Scientist: This site on arsenate reductase from Alphaproteobacteria mixes hydrophobic side chains with amides and charges. How does a nanobody cover the greasy parts while giving the polar groups partners?

The target is: MINIYGLKNCDSCRKAIKWLNDNNHSYEFFDFKKNSITKDKIKEWLKVHGIDKILNKKSTTWRQLDQNLRDNYESDALTILENFPTLIKRPFWEINSKTLKTLEPGFLDEQKKYLEELKK

The starting nanobody is: EVQLVESGGGVVQPGGSLRLSCAASGSIEEANILAWYRQAPGKQRELVALIFKFGKIISADSVKGRFTISRVNAKDTVYLQMNSLRPEDTALYYCYMVKLVDEDIPHYWGQGTLVTVSS

Here is the predicted structure of the unmutated complex.
């Protein structure tokens, strides 16, 4: 069971959803704007991937974030991501409600290859 | 657009207490950050205390144990309880709000309320 987290208006998320449908994958989409991601979930994600793999420093949200929070993002990672989920790289993936070190956020060839291997 | 209006400033002797209030013209329930900043004459503005939407508080080391930020969403109001005031706490105190709107974080500032701590 594939869980995909992101935003409905994100190009990468739309492409991922279309690809999942075209390849007959079963999935559930979680919109960051409509769903609070639990503190425990964010802790798990940080433990598996680390902040540098999860944090989208190219986002508008990051550029506008208070300097004191940007300066301390490593120590305050959990609180920052909980309050500003648009900082999370998307799409963000879980398999059977768990994120996997081998399935990093994003939708590039690497994610497609991994998801195709799951069918086998 | 949200407007923030501070009140409760004044003149107080060292060791005294003051309670600052910040009334918002709109709902603060969805504010991701509410905070108090202060600026003394000739100095840069600095964070005093900040409260996140989910309740975590960050305070400057210089005010820890003396100042307490709180929010009452039902009143659209944020407070700063200031105890054991010192002359170095003399400053213009600003209410501050950040609200995540789509991917933007618009910043809202009040005009400030003056706190003077002197004999």
């Amino acid at each position: 069971m594939i869980n995909i987290y992101g935003l409905k208006n994100c190009d990468s998320c739309r492409k991922a959803i279309k690809w999942l449908n075209d390849n007959n994958h079963s999935y559930e989409f979680f919109d960051f704007k409509k769903n609070s991601i639990t503190k425990d979930k964010i802790k798990e994600w940080l433990k598996v991937h680390g902040i540098d793999k999860i944090l989208n420093k190219k986002s508008t949200t990051w550029r506008q974030l208070d300097q004191n929070l940007r300066d301390n993002y490593e120590s305050d990672a959990l609180t920052i991501l909980e309050n500003f989920p648009t900082l999370i790289k998307r799409p963000f993936w879980e398999i059977n409600s768990k994120t996997l070190k081998t399935l990093e956020p994003g939708f590039l060839d690497e994610q497609k290859k991994y998801l195709e291997e799951l069918k086998k | 657009e949200v407007q923030l209006v501070e009140s409760g400033g004044g003149v107080v002797q060292p060791g005294g207490s003051l309670r600052l209030s910040c009334a918002a013209s709109g709902s603060i329930e969805e504010a991701n950050i509410l905070a108090w900043y202060r600026q003394a004459p000739g100095k840069q503005r600095e964070l005093v205390a900040l409260i996140f939407k989910f309740g975590k508080i960050i305070s400057a080391d210089s005010v820890k144990g003396r100042f307490t930020i709180s929010r009452v969403n039902a009143k659209d109001t944020v407070y700063l309880q200031m105890n054991s005031l010192r002359p170095e706490d003399t400053a213009l105190y600003y209410c501050y709000m950040v609200k995540l709107v789509d991917e933007d974080i618009p910043h809202y500032w009040g005009q400030g309320t003056l706190v003077t701590v002197s004999s």

Colleague: We can follow that edit by edit, comparing each variant with the working design, the best so far. Every structure and effect on binding here is computed, not measured. Numbering runs sequentially along each chain, without an antibody scheme.

Scientist: The first round puts Asn32Gln in the nanobody's CDR1 and Phe52Leu in CDR2. What happens?

Colleague: The variant is a poorer predicted binder, so the start remains the working design. Gln32, like asparagine, lies against target Phe84 and hydrogen-bonds to the Asn83 backbone, and it adds a bond from its own backbone. Phe52 covers target Leu69, Thr79 and Asn83, whereas the smaller leucine misses Thr79. That may be the cost, though some CDR3 contacts also disappear.

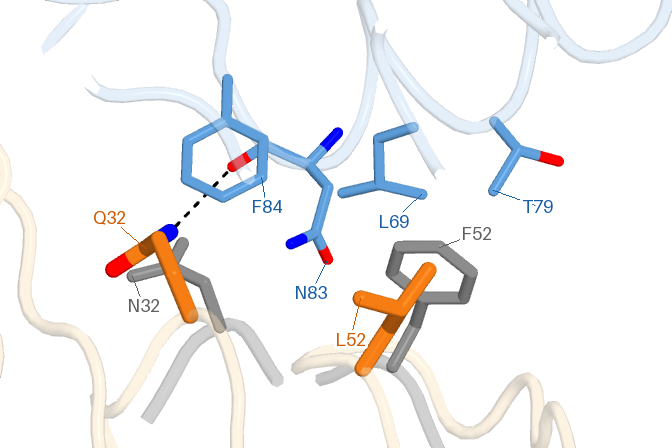
Phe52Leu and Asn32Gln are shown with old side chains gray, new ones orange, and target Leu69, Thr79, Asn83 and Phe84 blue. Dashes in these pictures mark polar contacts in a single prediction; the text follows the consensus of the predictions, so the two can differ.

Scientist: What about Leu100Ile with Ile105Phe, both in CDR3?

Colleague: That pair is far inferior by the score. In the working design, Leu100 touches target Phe84, while Ile105 nestles among target Thr61, Gln64, Leu65 and Phe84. A rigid ring may not fit there, but the variant cannot be placed reliably, so its contacts are unknown.

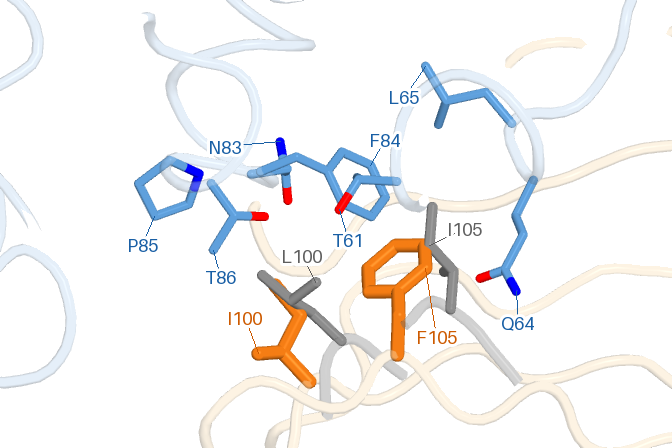
Ile105Phe and Leu100Ile appear with target residues including Thr61, Gln64, Leu65 and Phe84.

Scientist: And Lys53Asn in CDR2 with Ile105Ser?

Colleague: Binding is predicted to be much weaker, again without a dependable structure. Lys53 bonds to target Asn83 through its backbone, which asparagine could also do. I suspect the small, polar serine, which cannot replace isoleucine's hydrophobic bulk, but the edits aren't separated.

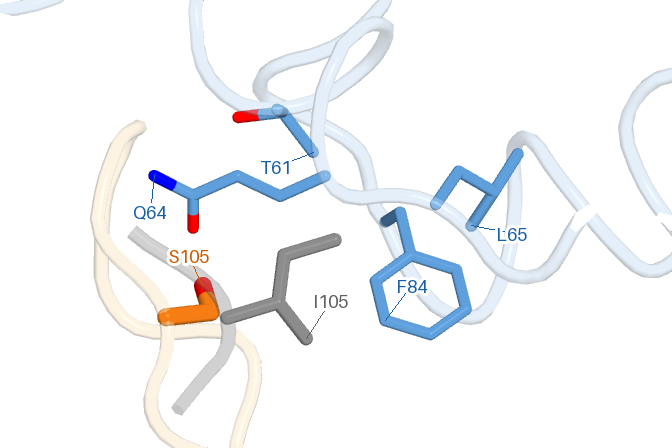
Ile105Ser is overlaid on the earlier design's pose, beside target Thr61, Gln64, Leu65 and Phe84.

Scientist: Suppose Ile105Phe comes with Asn32Gly instead.

Colleague: This is a far poorer predicted binder, and its placement is uncertain. Glycine removes the side chain that meets target Asn83 and Phe84. Still, phenylalanine at 105 now features in two large setbacks, which casts suspicion on the ring.

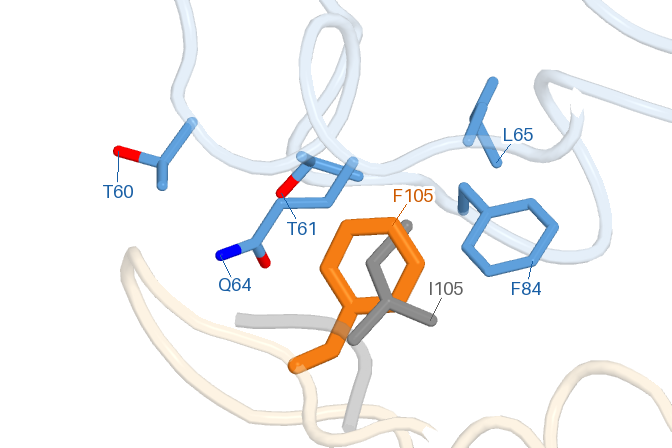
Ile105Phe is drawn with target Thr60, Thr61, Gln64, Leu65 and Phe84.

Scientist: How does Asn32Gln fare with Ile105Leu?

Colleague: It is predicted to bind more tightly, and both edits enter the working design. Gln32 keeps the contacts with target Asn83 and Phe84. Leu105 keeps isoleucine's neighbors and its backbone hydrogen bond to target Gln64, while binder Val98 and Leu100 ease away from Phe84. The contacts don't explain the gain. Leucine branches farther from the backbone and may fit more comfortably, but neither edit can take sole credit.

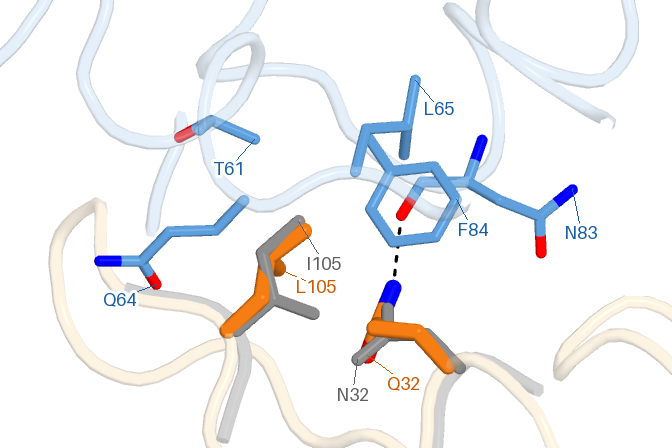
Ile105Leu and Asn32Gln are shown against target Thr61, Gln64, Leu65, Asn83 and Phe84.

Scientist: What do Lys53Arg and Leu105Tyr do?

Colleague: They make a much poorer predicted binder. Arg53 preserves the backbone bond to target Asn83. Tyr105 still touches target Thr61 and Phe84 and reaches Thr86, but abandons Leu65 and Gln64, hydrogen bond included. The longer ring seems unable to sit where leucine does.

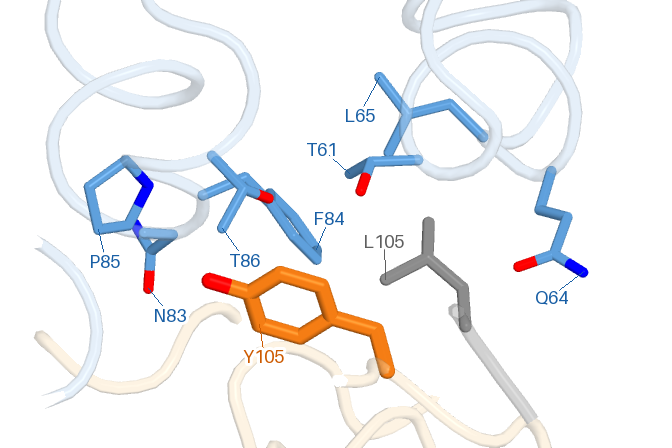
Leu105Tyr appears among target residues including Thr61, Gln64, Leu65, Phe84 and Thr86.

Scientist: And Lys53Asp with Asp104Leu in CDR3?

Colleague: The result is inferior by the score. Asp53 also retains the backbone bond. Asp104, however, hydrogen-bonds to target Gln64, and leucine merely grazes that residue and Thr60. Trading a polar bond for so little packing could explain it, though the charge reversal at 53 may contribute.

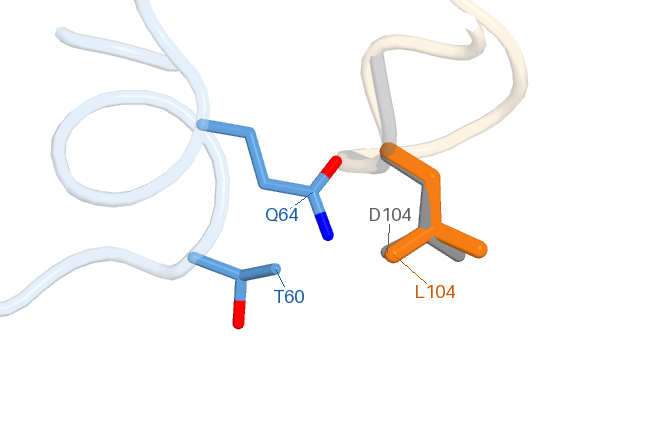
Asp104Leu is shown beside target Thr60 and Gln64.

Scientist: This round combines Leu100Arg and Leu105Tyr. How does it compare?

Colleague: It is predicted to bind far more weakly. Leu100 only skims the target, and arginine does little more, brushing target Phe32, Lys33 and Pro85. Tyr105 again leaves target Gln64 and Leu65, while binder Gln32 and Lys53 lose their hydrogen bonds to target Asn83.

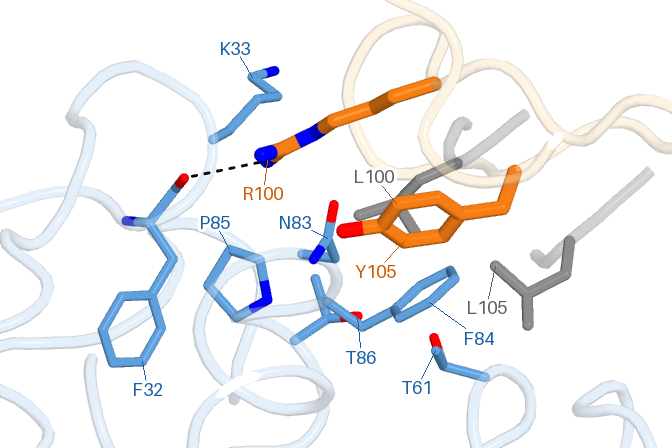
Leu105Tyr and Leu100Arg appear with target residues including Phe32, Lys33, Thr61, Phe84 and Pro85.

Scientist: What does Leu105Tyr do alone?

Colleague: It is far inferior by the score, so tyrosine is enough to cause a large loss. It makes the same exchange of target Gln64 and Leu65 for Thr86, and the nanobody shifts. Binder Tyr37 takes over from Tyr96 in bonding to target Asp66, Gln32 loses its bond to target Asn83, and Asp102 loses its salt bridge to target Lys33. One oversized side chain apparently disturbs distant contacts.

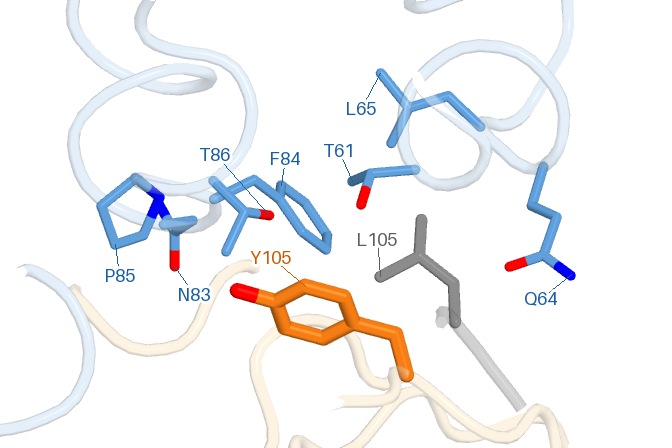
Leu105Tyr is drawn with target residues including Gln64, Leu65, Phe84 and Thr86.

Scientist: What about Glu103Asp with Leu105Ile?

Colleague: Predicted binding is much weaker. Asp103 keeps the backbone bonds to target Thr61 and the salt bridge to Arg90 but, being a carbon shorter, loses glutamate's packing against target Leu7 and Thr86. Ile105 here lacks leucine's contact with Thr61. Either loss could matter, and preserving charge and hydrogen bonds seems insufficient.

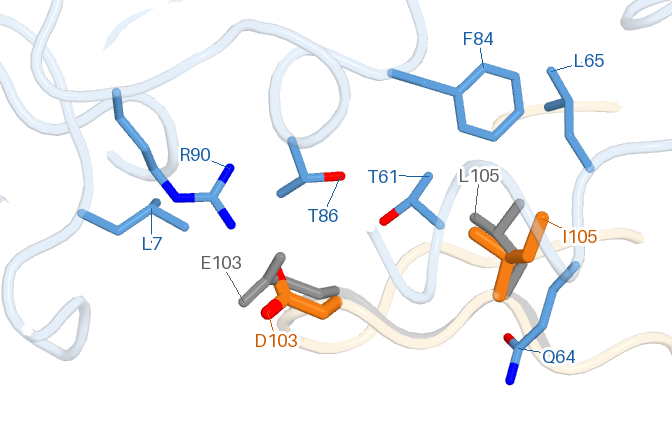
Glu103Asp and Leu105Ile are shown with target residues including Leu7, Thr61, Thr86 and Arg90.

Scientist: And Val98Thr, earlier in CDR3?

Colleague: That gives a poorer predicted binder. Valine only brushes target Asp66, and threonine makes no lasting contact. Yet binder Gln32, Tyr96 and Asp104 lose their hydrogen bonds to the target, while Tyr37 gains one. Perhaps valine supports the loop's shape in a way that its polar look-alike cannot.

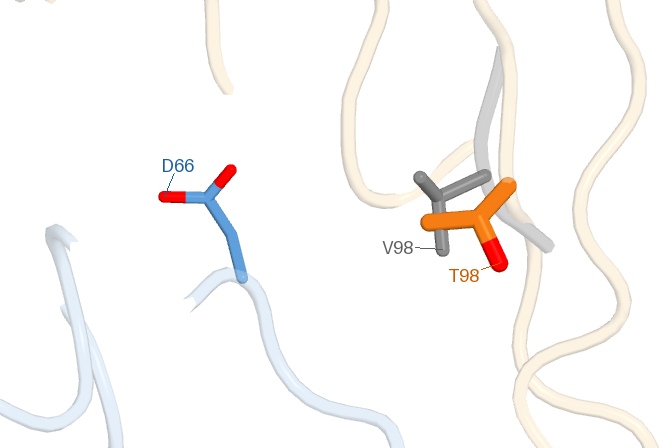
Val98Thr is shown near target Asp66.

Scientist: How do Gln32Trp and Leu105Val fare?

Colleague: They are far inferior by the score, with no trustworthy binding geometry. Tryptophan replaces the amide beside target Asn83 with a bulky ring, and valine may be too short to span the space from target Thr61 to Phe84. Either could be responsible.

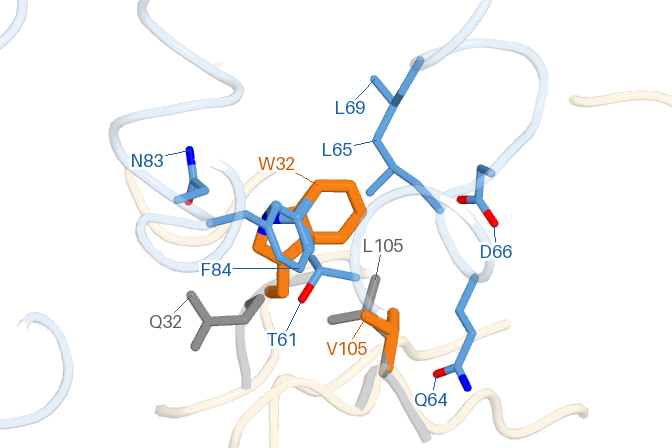
Leu105Val and Gln32Trp appear with target residues including Thr61, Leu65, Asn83 and Phe84.

Scientist: What happens with Phe52Asn alone?

Colleague: It is predicted to bind much more weakly, and the complex has no clear arrangement. A small amide presumably cannot replace the ring lying across target Leu69, Thr79 and Asn83. The earlier leucine variant also fits a need for broad hydrophobic coverage here.

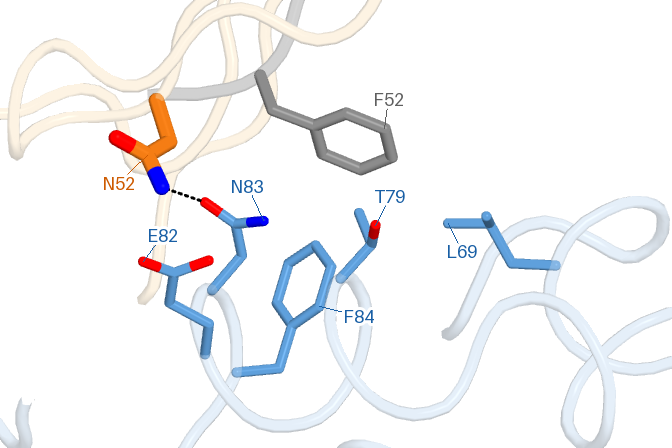
Phe52Asn is drawn with target Leu69, Thr79, Glu82, Asn83 and Phe84.

Scientist: And Leu105Met?

Colleague: It makes a far poorer predicted binder. Methionine touches the same target residues and keeps the backbone bond to Gln64, and binder Leu100 even regains target Phe84. The contacts offer no explanation, although a flexible, unbranched chain might fill the space less snugly.

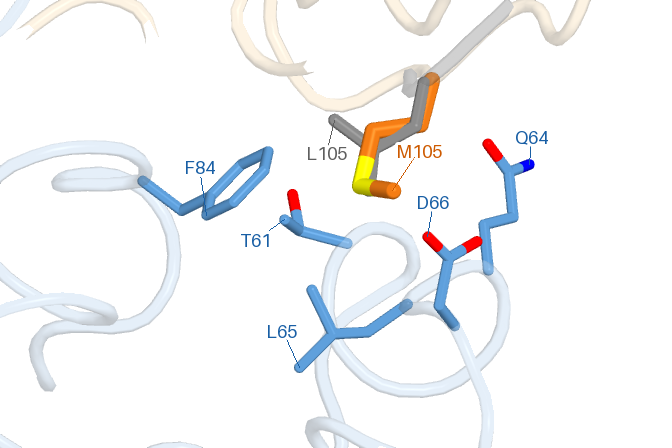
Leu105Met is shown among target Thr61, Gln64, Leu65, Asp66 and Phe84.

Scientist: What about His107Lys, toward the end of CDR3?

Colleague: It is superior by the score and joins the working design. Lysine keeps histidine's hydrogen bond to the backbone of target Gln64 and adds a salt bridge with target Asp66. Histidine is mostly uncharged at neutral pH, so lysine's reach and dependable positive charge probably account for the gain.

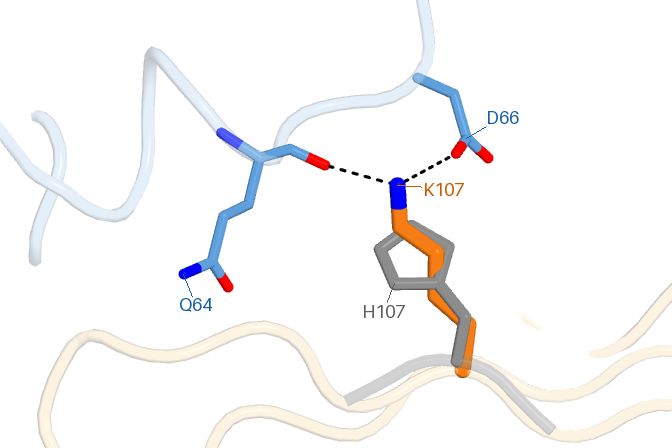
His107Lys appears beside target Gln64 and Asp66.

Scientist: How about Phe54Glu in CDR2 with Leu105Arg?

Colleague: Binding is expected to be far weaker, and no reliable complex emerges. Phe54 rests against target Glu82 and Asn83, so glutamate there could meet a like charge. Arginine would bring bulk and charge into leucine's largely hydrophobic recess. Both are plausible causes.

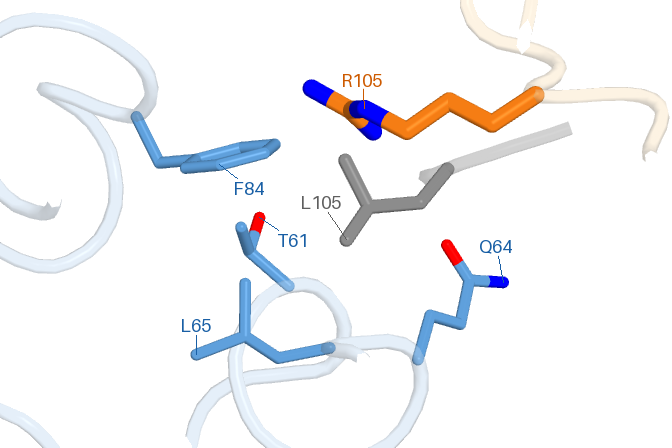
Leu105Arg is drawn with target Thr61, Gln64, Leu65 and Phe84.

Scientist: What does Lys53Arg do on its own?

Colleague: It is about level by the score, so Lys53 stays. The bond to target Asn83 comes from the backbone and survives, which probably explains why one positive side chain serves as well as the other.

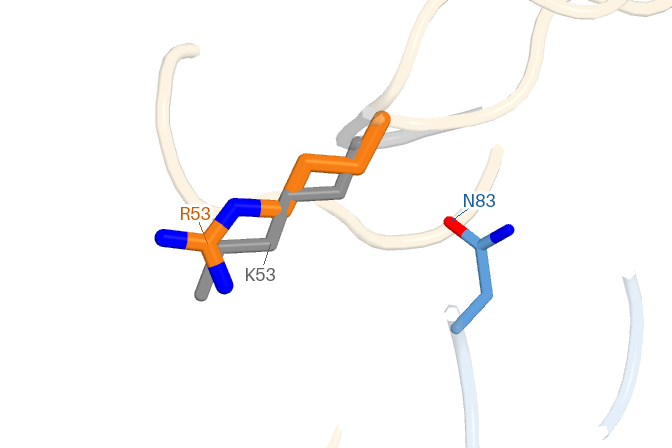
Lys53Arg is shown next to target Asn83.

Scientist: And Ile58Lys in CDR2?

Colleague: Predicted binding is essentially unchanged, and the edit isn't kept. Isoleucine has no persistent target contact, while lysine forms a salt bridge with target Asp76. Such a pair may only repay the cost of shedding water and immobilizing a long side chain.

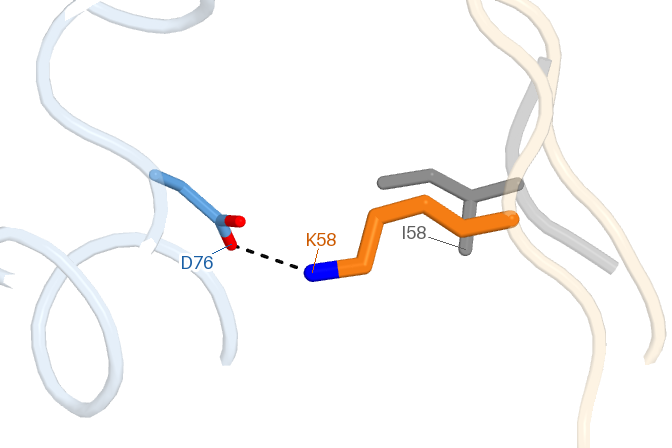
Ile58Lys is shown with target Asp76.

Scientist: Which design comes out best overall?

Colleague: The one carrying Asn32Gln, Ile105Leu and His107Lys, a far better predicted binder than the start, with a confidently modelled interface.

Its sequence is: EVQLVESGGGVVQPGGSLRLSCAASGSIEEAQILAWYRQAPGKQRELVALIFKFGKIISADSVKGRFTISRVNAKDTVYLQMNSLRPEDTALYYCYMVKLVDEDLPKYWGQGTLVTVSS

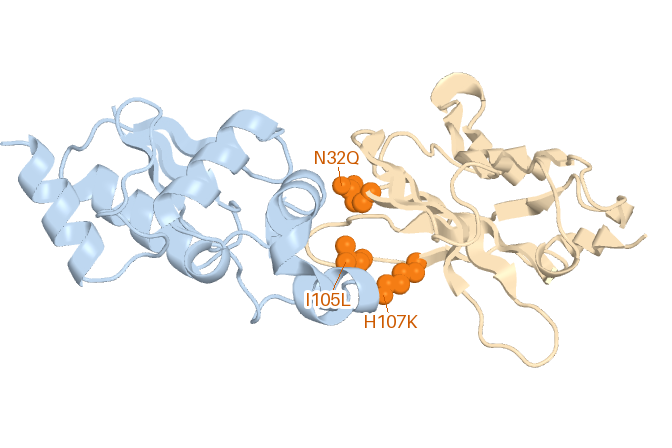
The whole final complex shows the target in pale blue and the binder in pale orange, with side chains that differ from the start as orange spheres.

Scientist: So what does this target want from a binder?

Colleague: The predictions favor closely fitted hydrophobic packing surrounded by polar partners. Binder position 105 does best as leucine among target Thr61, Gln64, Leu65 and Phe84, in company with Gln32 beside target Asn83. Position 52 suits a broad aromatic side chain over target Leu69 and Thr79, and 107 a positive one that reaches target Asp66.

They also favor retaining binder Val98 and, on the less direct evidence of paired edits, Phe54, a full-length glutamate at 103 facing target Arg90, and a hydrogen-bonding group at 104 for target Gln64. They argue against tyrosine or methionine at 105, probably also phenylalanine and small or charged residues there, and against a small polar residue at 52. An added salt bridge is favored at 107 but makes no clear difference at 58, so its location matters as much as its presence.